Student: The target is Immunity protein 50 from Pseudomonas: MKYWNELDGSTLLNKIFSKPIKIGKIALFSLRIENDQPSINLGFDIPEFPDILPEKWKNKGYNTCRIGITCNEISNLKIHNLPTHEIFALEIKNENTHFKLEAKSKSAIMTFSAKFVSLNGPSVYINGPDDYYF

The starting nanobody is: QVQLVESGGGLVQAGGSLRLSCAASGSTEDIIQMGWYRQAPGKQRELVAAIPNSGVTNYGDFVKGRFTISRGNAKNTVYLQMNSLSVEDTAVYYCAAREFARARRNRIYWGQGTQVTVSS

Co-folded model of the target and the binder:
């Protein structure tokens, strides 16, 4: 799987980006594991920013795009380290009957299988010092 | 570490044009936006133009279509074409680059600045 646009729930993503957005680097800020469902929810920033802005997002100074994924019917969860400040490289492999996910950083790796993966968001916000419009 | 080197500043008469260049070097693989800021004496630094790797270019309101930001063939170089210059555009122009980072760890690199002086 190459693109975020291939996931279920990507309707808004497809409208606000003129080109497909590759799955790759993520700035992870949320990991939620629901062992009883079982599910994993990831929340993160991506390096890309929308180039087809909805009117309500124009002229607001937004500079950062965040999305997430909801992974259902997960299995084989392995986590080695969980740093709070490292960028992860995410890969999602479609194995026809399920997905295999790998999030890897300098010091950490998380792997699991999921039967369903869906995209959450996108949304936009301002990330940075208050004295910059960047 | 990212270093930014500006060039192309100088003295120009009102109504004239200048083209500024900025080259980024070092560890540039995580740079996701480049742009230009300016600072006139006694004023705060203000955005002139920003060009993300993916997304919409932005201009300061005072630009009013007179300036155009663009990228070179290598994504580590940006240009600012400045047309119809007036004395109010006199300032030091700084190149800036934004690094992709975790939330609340945004890093911005700055060049040394290049002087633009517009005479009447």

Tutor: Every structure and binding outcome here is computed rather than measured.

Student: Numbering each chain sequentially, what does F100R in the binder's CDR3 do?

Tutor: The modelled interaction gets far weaker. Phe100 lies against the target's Lys25, Ile26, Ala27, Asp45, Ile46, Pro47 and Ile87. With arginine, no reliable pose emerges, probably because this largely nonpolar patch suits a ring better than a charged group.

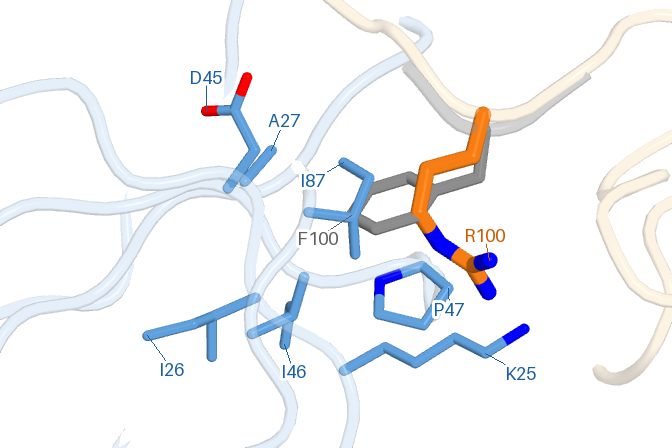
F100R is laid onto the earlier pose, with the old side chain gray, the new one orange and target residues, including Ile26 and Pro47, blue. Only one of the repeated predictions is pictured each time, with dashes for its possible hydrogen bonds; only those that persist from model to model count as bonds in the text.

Student: What about I108Y, also in CDR3?

Tutor: It comes out ahead in the prediction and is kept. Ile108 touches the target's Phe134, whereas tyrosine rests on Gly128 and Pro129 and hydrogen-bonds to the Asn127 backbone. The pose shifts, bringing the binder's Tyr37 and Trp110 onto Pro129. A ring with a polar tip seems to suit this target loop.

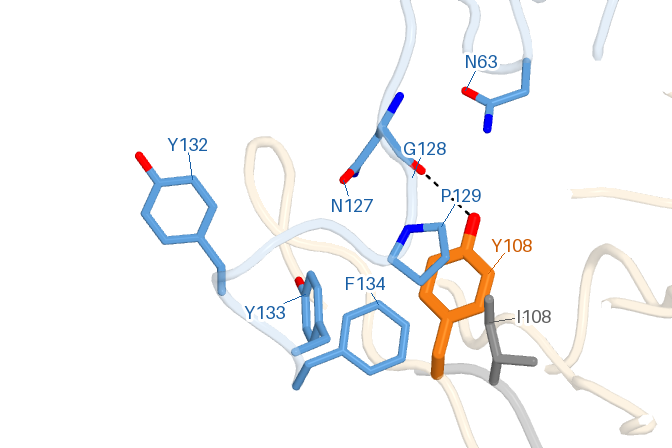
I108Y is shown with the target's Asn127, Gly128, Pro129 and Phe134.

Student: And F100M with R102I in CDR3?

Tutor: Predicted affinity is far lower. The binder cannot be placed with confidence. Flexible methionine may fill Phe100's patch poorly, and isoleucine cannot reproduce Arg102's hydrogen bond to the target's His85, but this step doesn't separate the two.

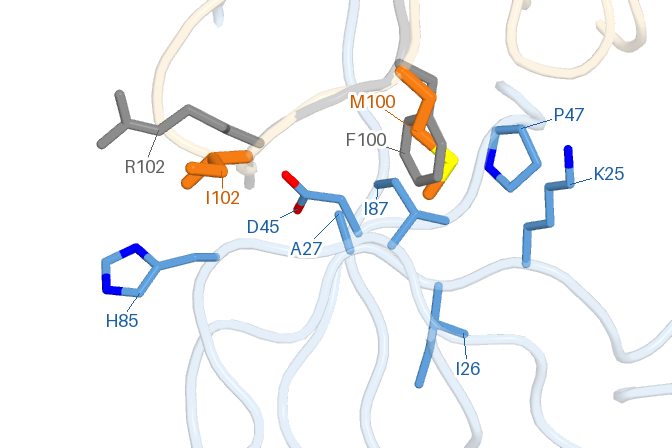
F100M and R102I are shown with the target's Ala27, Pro47, His85 and Ile87.

Student: How does G55V in CDR2 fare with R104N in CDR3?

Tutor: It falls far behind in the prediction. Position 55 only grazes the target either way. Asn104 hydrogen-bonds to the target's Arg66 and Tyr125, where arginine made little contact. However, the pose shifts, and the binder's Tyr37 and Val56 lose contacts. New hydrogen bonds need not improve the whole interface.

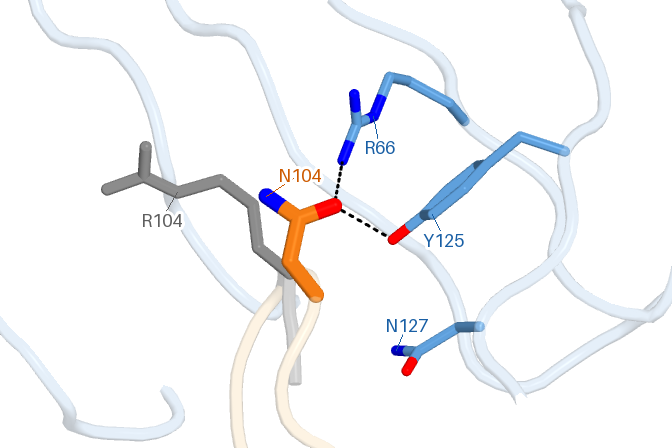
R104N is shown with the target's Arg66, Tyr125 and Asn127.

Student: What happens with V56R in CDR2?

Tutor: It is a far poorer predicted binder. Val56 nestles against the target's Asp51 and Leu53 and shares a backbone hydrogen bond with Pro50. Arginine might seem a partner for Asp51, but it yields no trustworthy pose, perhaps because it is too long.

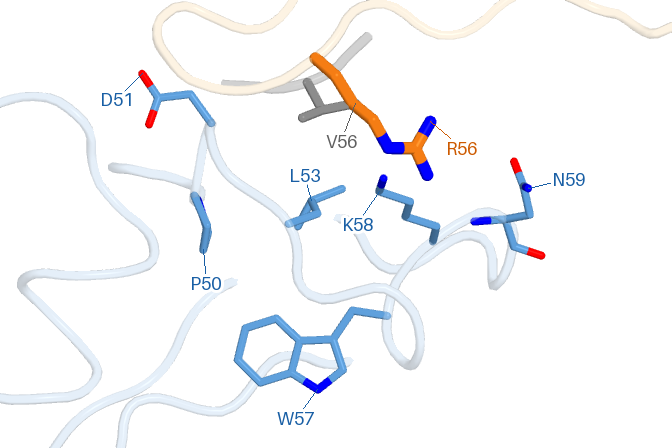
V56R is shown with the target's Pro50, Asp51 and Leu53.

Student: And I32L in CDR1 with Y108V in CDR3?

Tutor: The modelled interaction gets much weaker. Leu32 touches the target's Pro47, as isoleucine does. Val108 gives up the target's Asn127, Gly128 and Pro129 for Phe134, and contacts from the starting pose return. Losing tyrosine plausibly matters, though Leu32 may contribute.

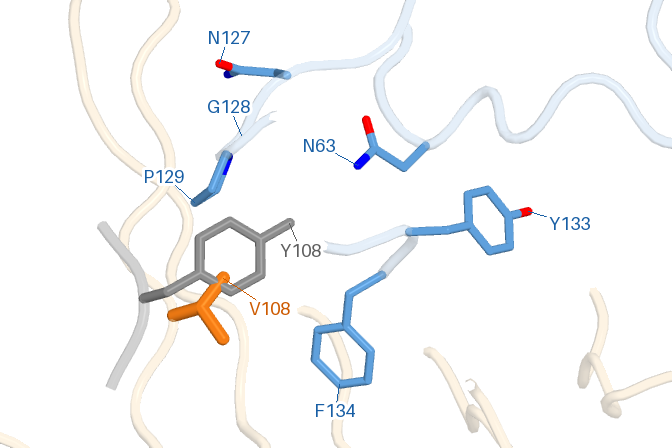
Y108V is shown with the target's Asn127, Pro129 and Phe134.

Student: What does F100I do?

Tutor: Predicted affinity drops sharply. Isoleucine, like arginine and methionine at this CDR3 position, leaves the pose uncertain. Being hydrophobic is apparently insufficient: the target patch around Ile26 and Pro47 seems to need phenylalanine's broad, flat shape.

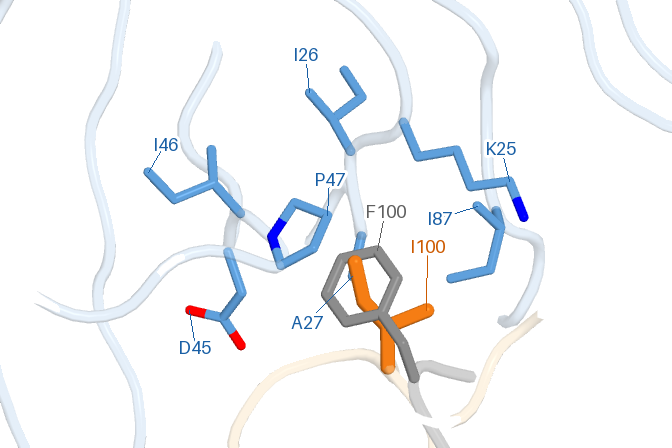
F100I is shown with the target's Ile26, Ile46, Pro47 and Ile87.

Student: How about A101Y with N106D in CDR3?

Tutor: The pair makes a better predicted binder, and both changes carry forward. Tyr101, like alanine, only brushes the target's Ile87. Asp106 stays against the target's Asn127 but loses asparagine's hydrogen bonds, while the binder's Arg104 gains a backbone hydrogen bond to the target's Asp45. These contacts don't clearly explain the gain.

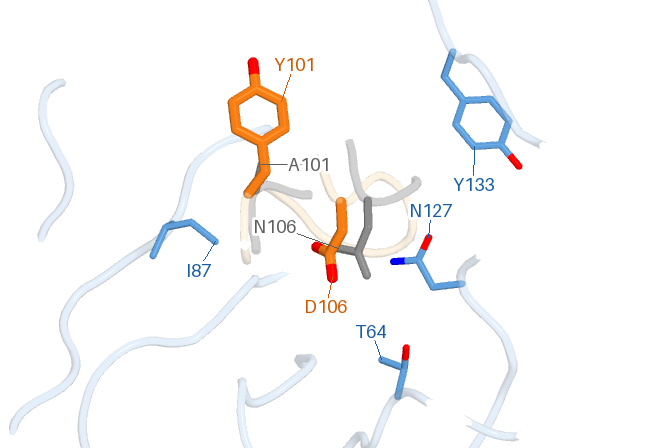
N106D and A101Y are shown with the target's Ile87 and Asn127.

Student: And R98K with R102N, in the same loop?

Tutor: They come out far behind in the prediction. Lys98 still hydrogen-bonds to the target's Asn63 and Thr64 and adds the Asn127 backbone, while Asn102 still touches His85. The binder's Arg104, though, loses contact with the target's Phe29 and Asp45. The loop may sit less well, but neither change can be singled out.

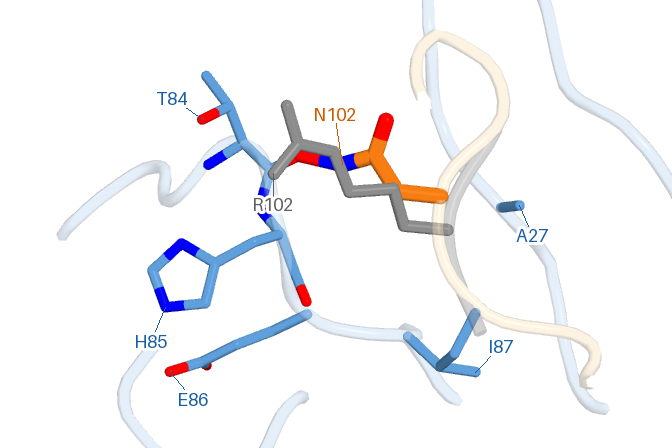
R102N is shown with the target's Ala27, His85 and Ile87.

Student: What comes of P52L in CDR2?

Tutor: The modelled interaction gets stronger, making this the best design so far. Pro52 has no consistent contact, whereas leucine reaches the target's Phe49 and Asn63, probably filling unused space. The binder's Gln33 also gains a hydrogen bond to Asn63, and its Arg45 meets the target's Phe134, although Val56 lets go of the target's Pro50 and Asp51.

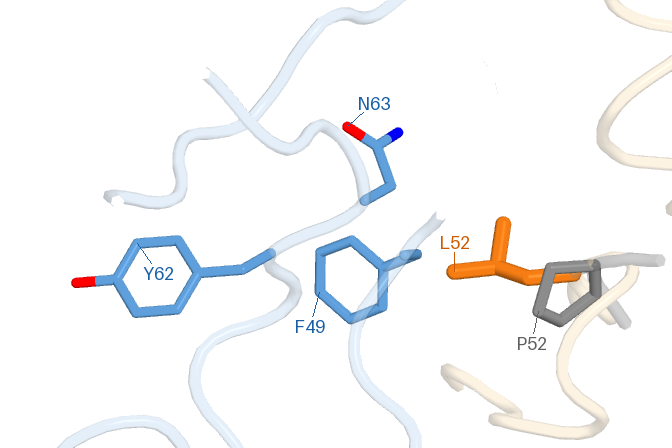
P52L is shown with the target's Phe49, Tyr62 and Asn63.

Student: And L52Y at that position?

Tutor: Predicted affinity is much lower. Tyrosine keeps leucine's partners and hydrogen-bonds to the target's Asn63 backbone, but the new contacts of the binder's Gln33 and Arg45 disappear. The bulkier ring may nudge its neighbours out of place.

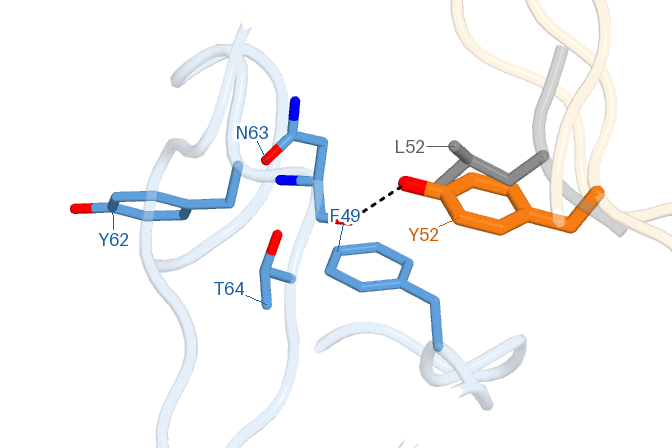
L52Y is shown with the target's Phe49, Asn63 and Thr64.

Student: What about E29D with I32V in CDR1?

Tutor: That is a poorer predicted binder. Neither acid at position 29 makes lasting contact, and Val32 still touches the target's Pro47. The binder's Ala103 and Arg104 lose packing elsewhere. Smaller valine may cover Pro47 less fully, but the cause is unclear.

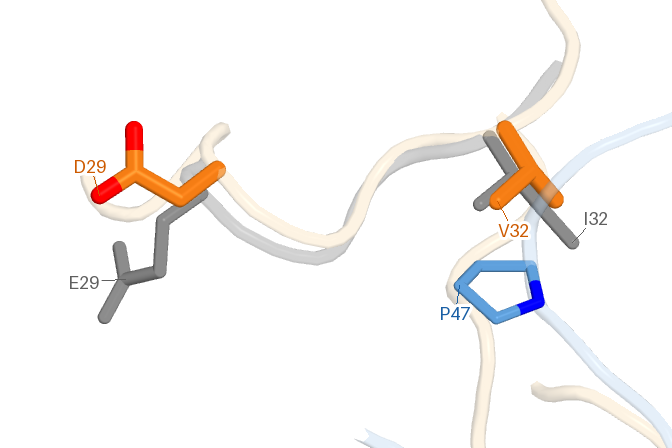
I32V and E29D are shown with the target's Pro47.

Student: How does N58V in CDR2 do with R98N in CDR3?

Tutor: It lands far behind in the prediction, without a dependable pose. Asn58 hydrogen-bonds to the target's Tyr62 backbone, and Arg98 to its Asn63 backbone and Thr64. Valine's side chain cannot hydrogen-bond, and asparagine lacks arginine's reach, so either change could remove an anchor.

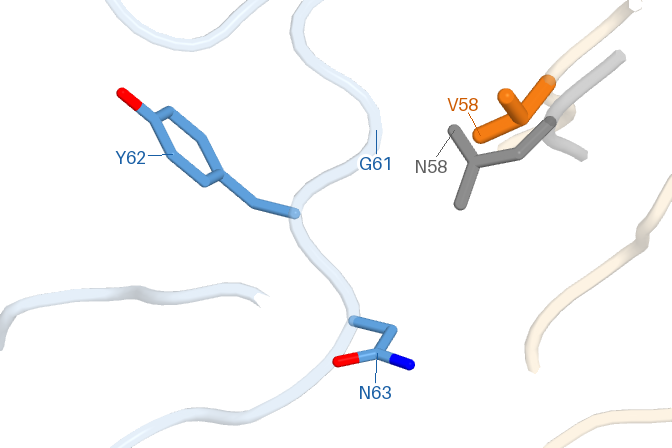
N58V is shown with the target's Gly61, Tyr62 and Asn63.

Student: And D106N in CDR3?

Tutor: Predicted affinity is about level, so Asp106 stays. In this background both residues touch and hydrogen-bond to the target's Asn127, and asparagine adds a bond to the Gly128 backbone. The negative charge appears dispensable.

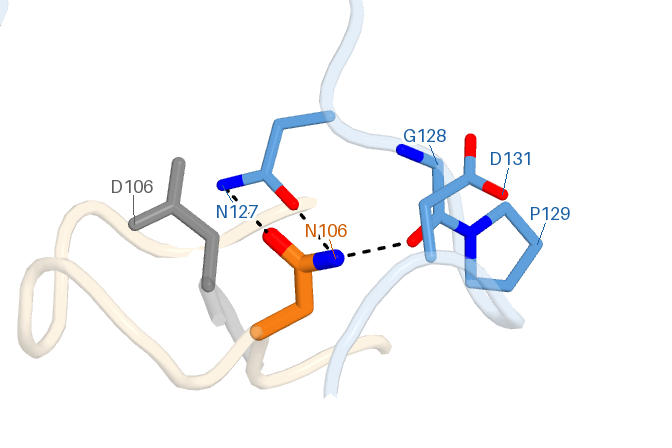
D106N is shown with the target's Asn127, Gly128 and Pro129.

Student: What does N58W in CDR2 do?

Tutor: The modelled interaction gets weaker. Tryptophan lies against the target's Lys60 and Gly61 but forfeits the bond to the Tyr62 backbone, and the binder's Arg45 leaves the target's Phe134. Extra bulk seems a poor substitute for that hydrogen bond.

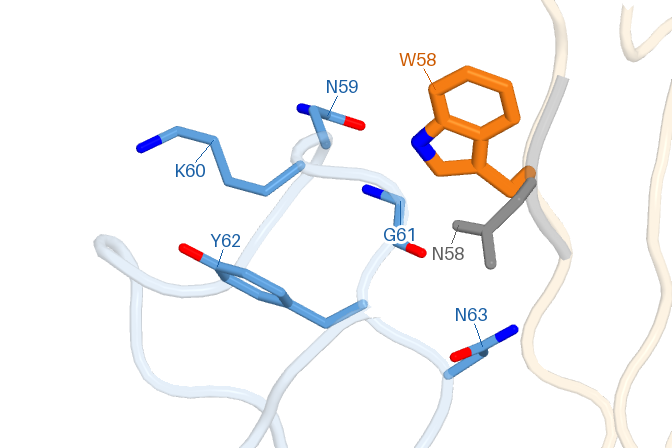
N58W is shown with the target's Lys60, Gly61 and Tyr62.

Student: Which design is best overall?

Tutor: The one carrying P52L, A101Y, N106D and I108Y, a far better predicted binder than the start: QVQLVESGGGLVQAGGSLRLSCAASGSTEDIIQMGWYRQAPGKQRELVAAILNSGVTNYGDFVKGRFTISRGNAKNTVYLQMNSLSVEDTAVYYCAAREFYRARRDRYYWGQGTQVTVSS

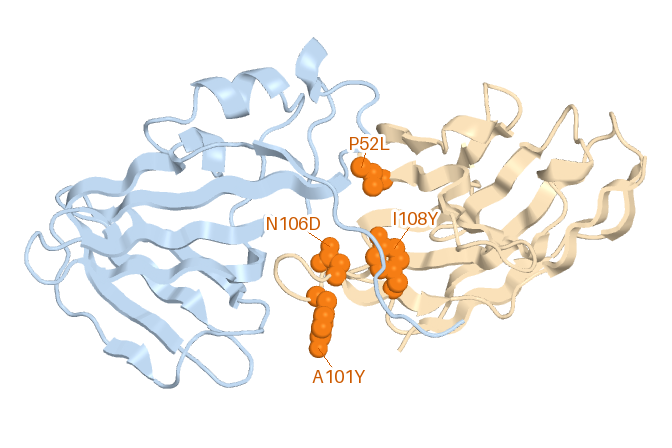
The final complex shows the target in pale blue and the binder in pale orange, with changed side chains as orange spheres.

Student: What does this target want from a binder?

Tutor: The predictions favor phenylalanine at binder position 100, on the target patch around Ile26 and Pro47; tyrosine at 108, along the target's Asn127 to Pro129; and a medium-sized nonpolar leucine at 52, against its Phe49 and Asn63. They also favor keeping the binder's hydrogen-bonding Asn58 and compact Val56. Its Arg98, Arg102 and Ile32 look worth retaining, though that evidence comes from paired changes. Position 106 accepts aspartate or asparagine, and Tyr101's role is unresolved.

They argue against replacing the ring at 100, putting large aromatics at 52 or 58, or placing arginine at 56. They also caution against gaining a hydrogen bond at the expense of contacts elsewhere.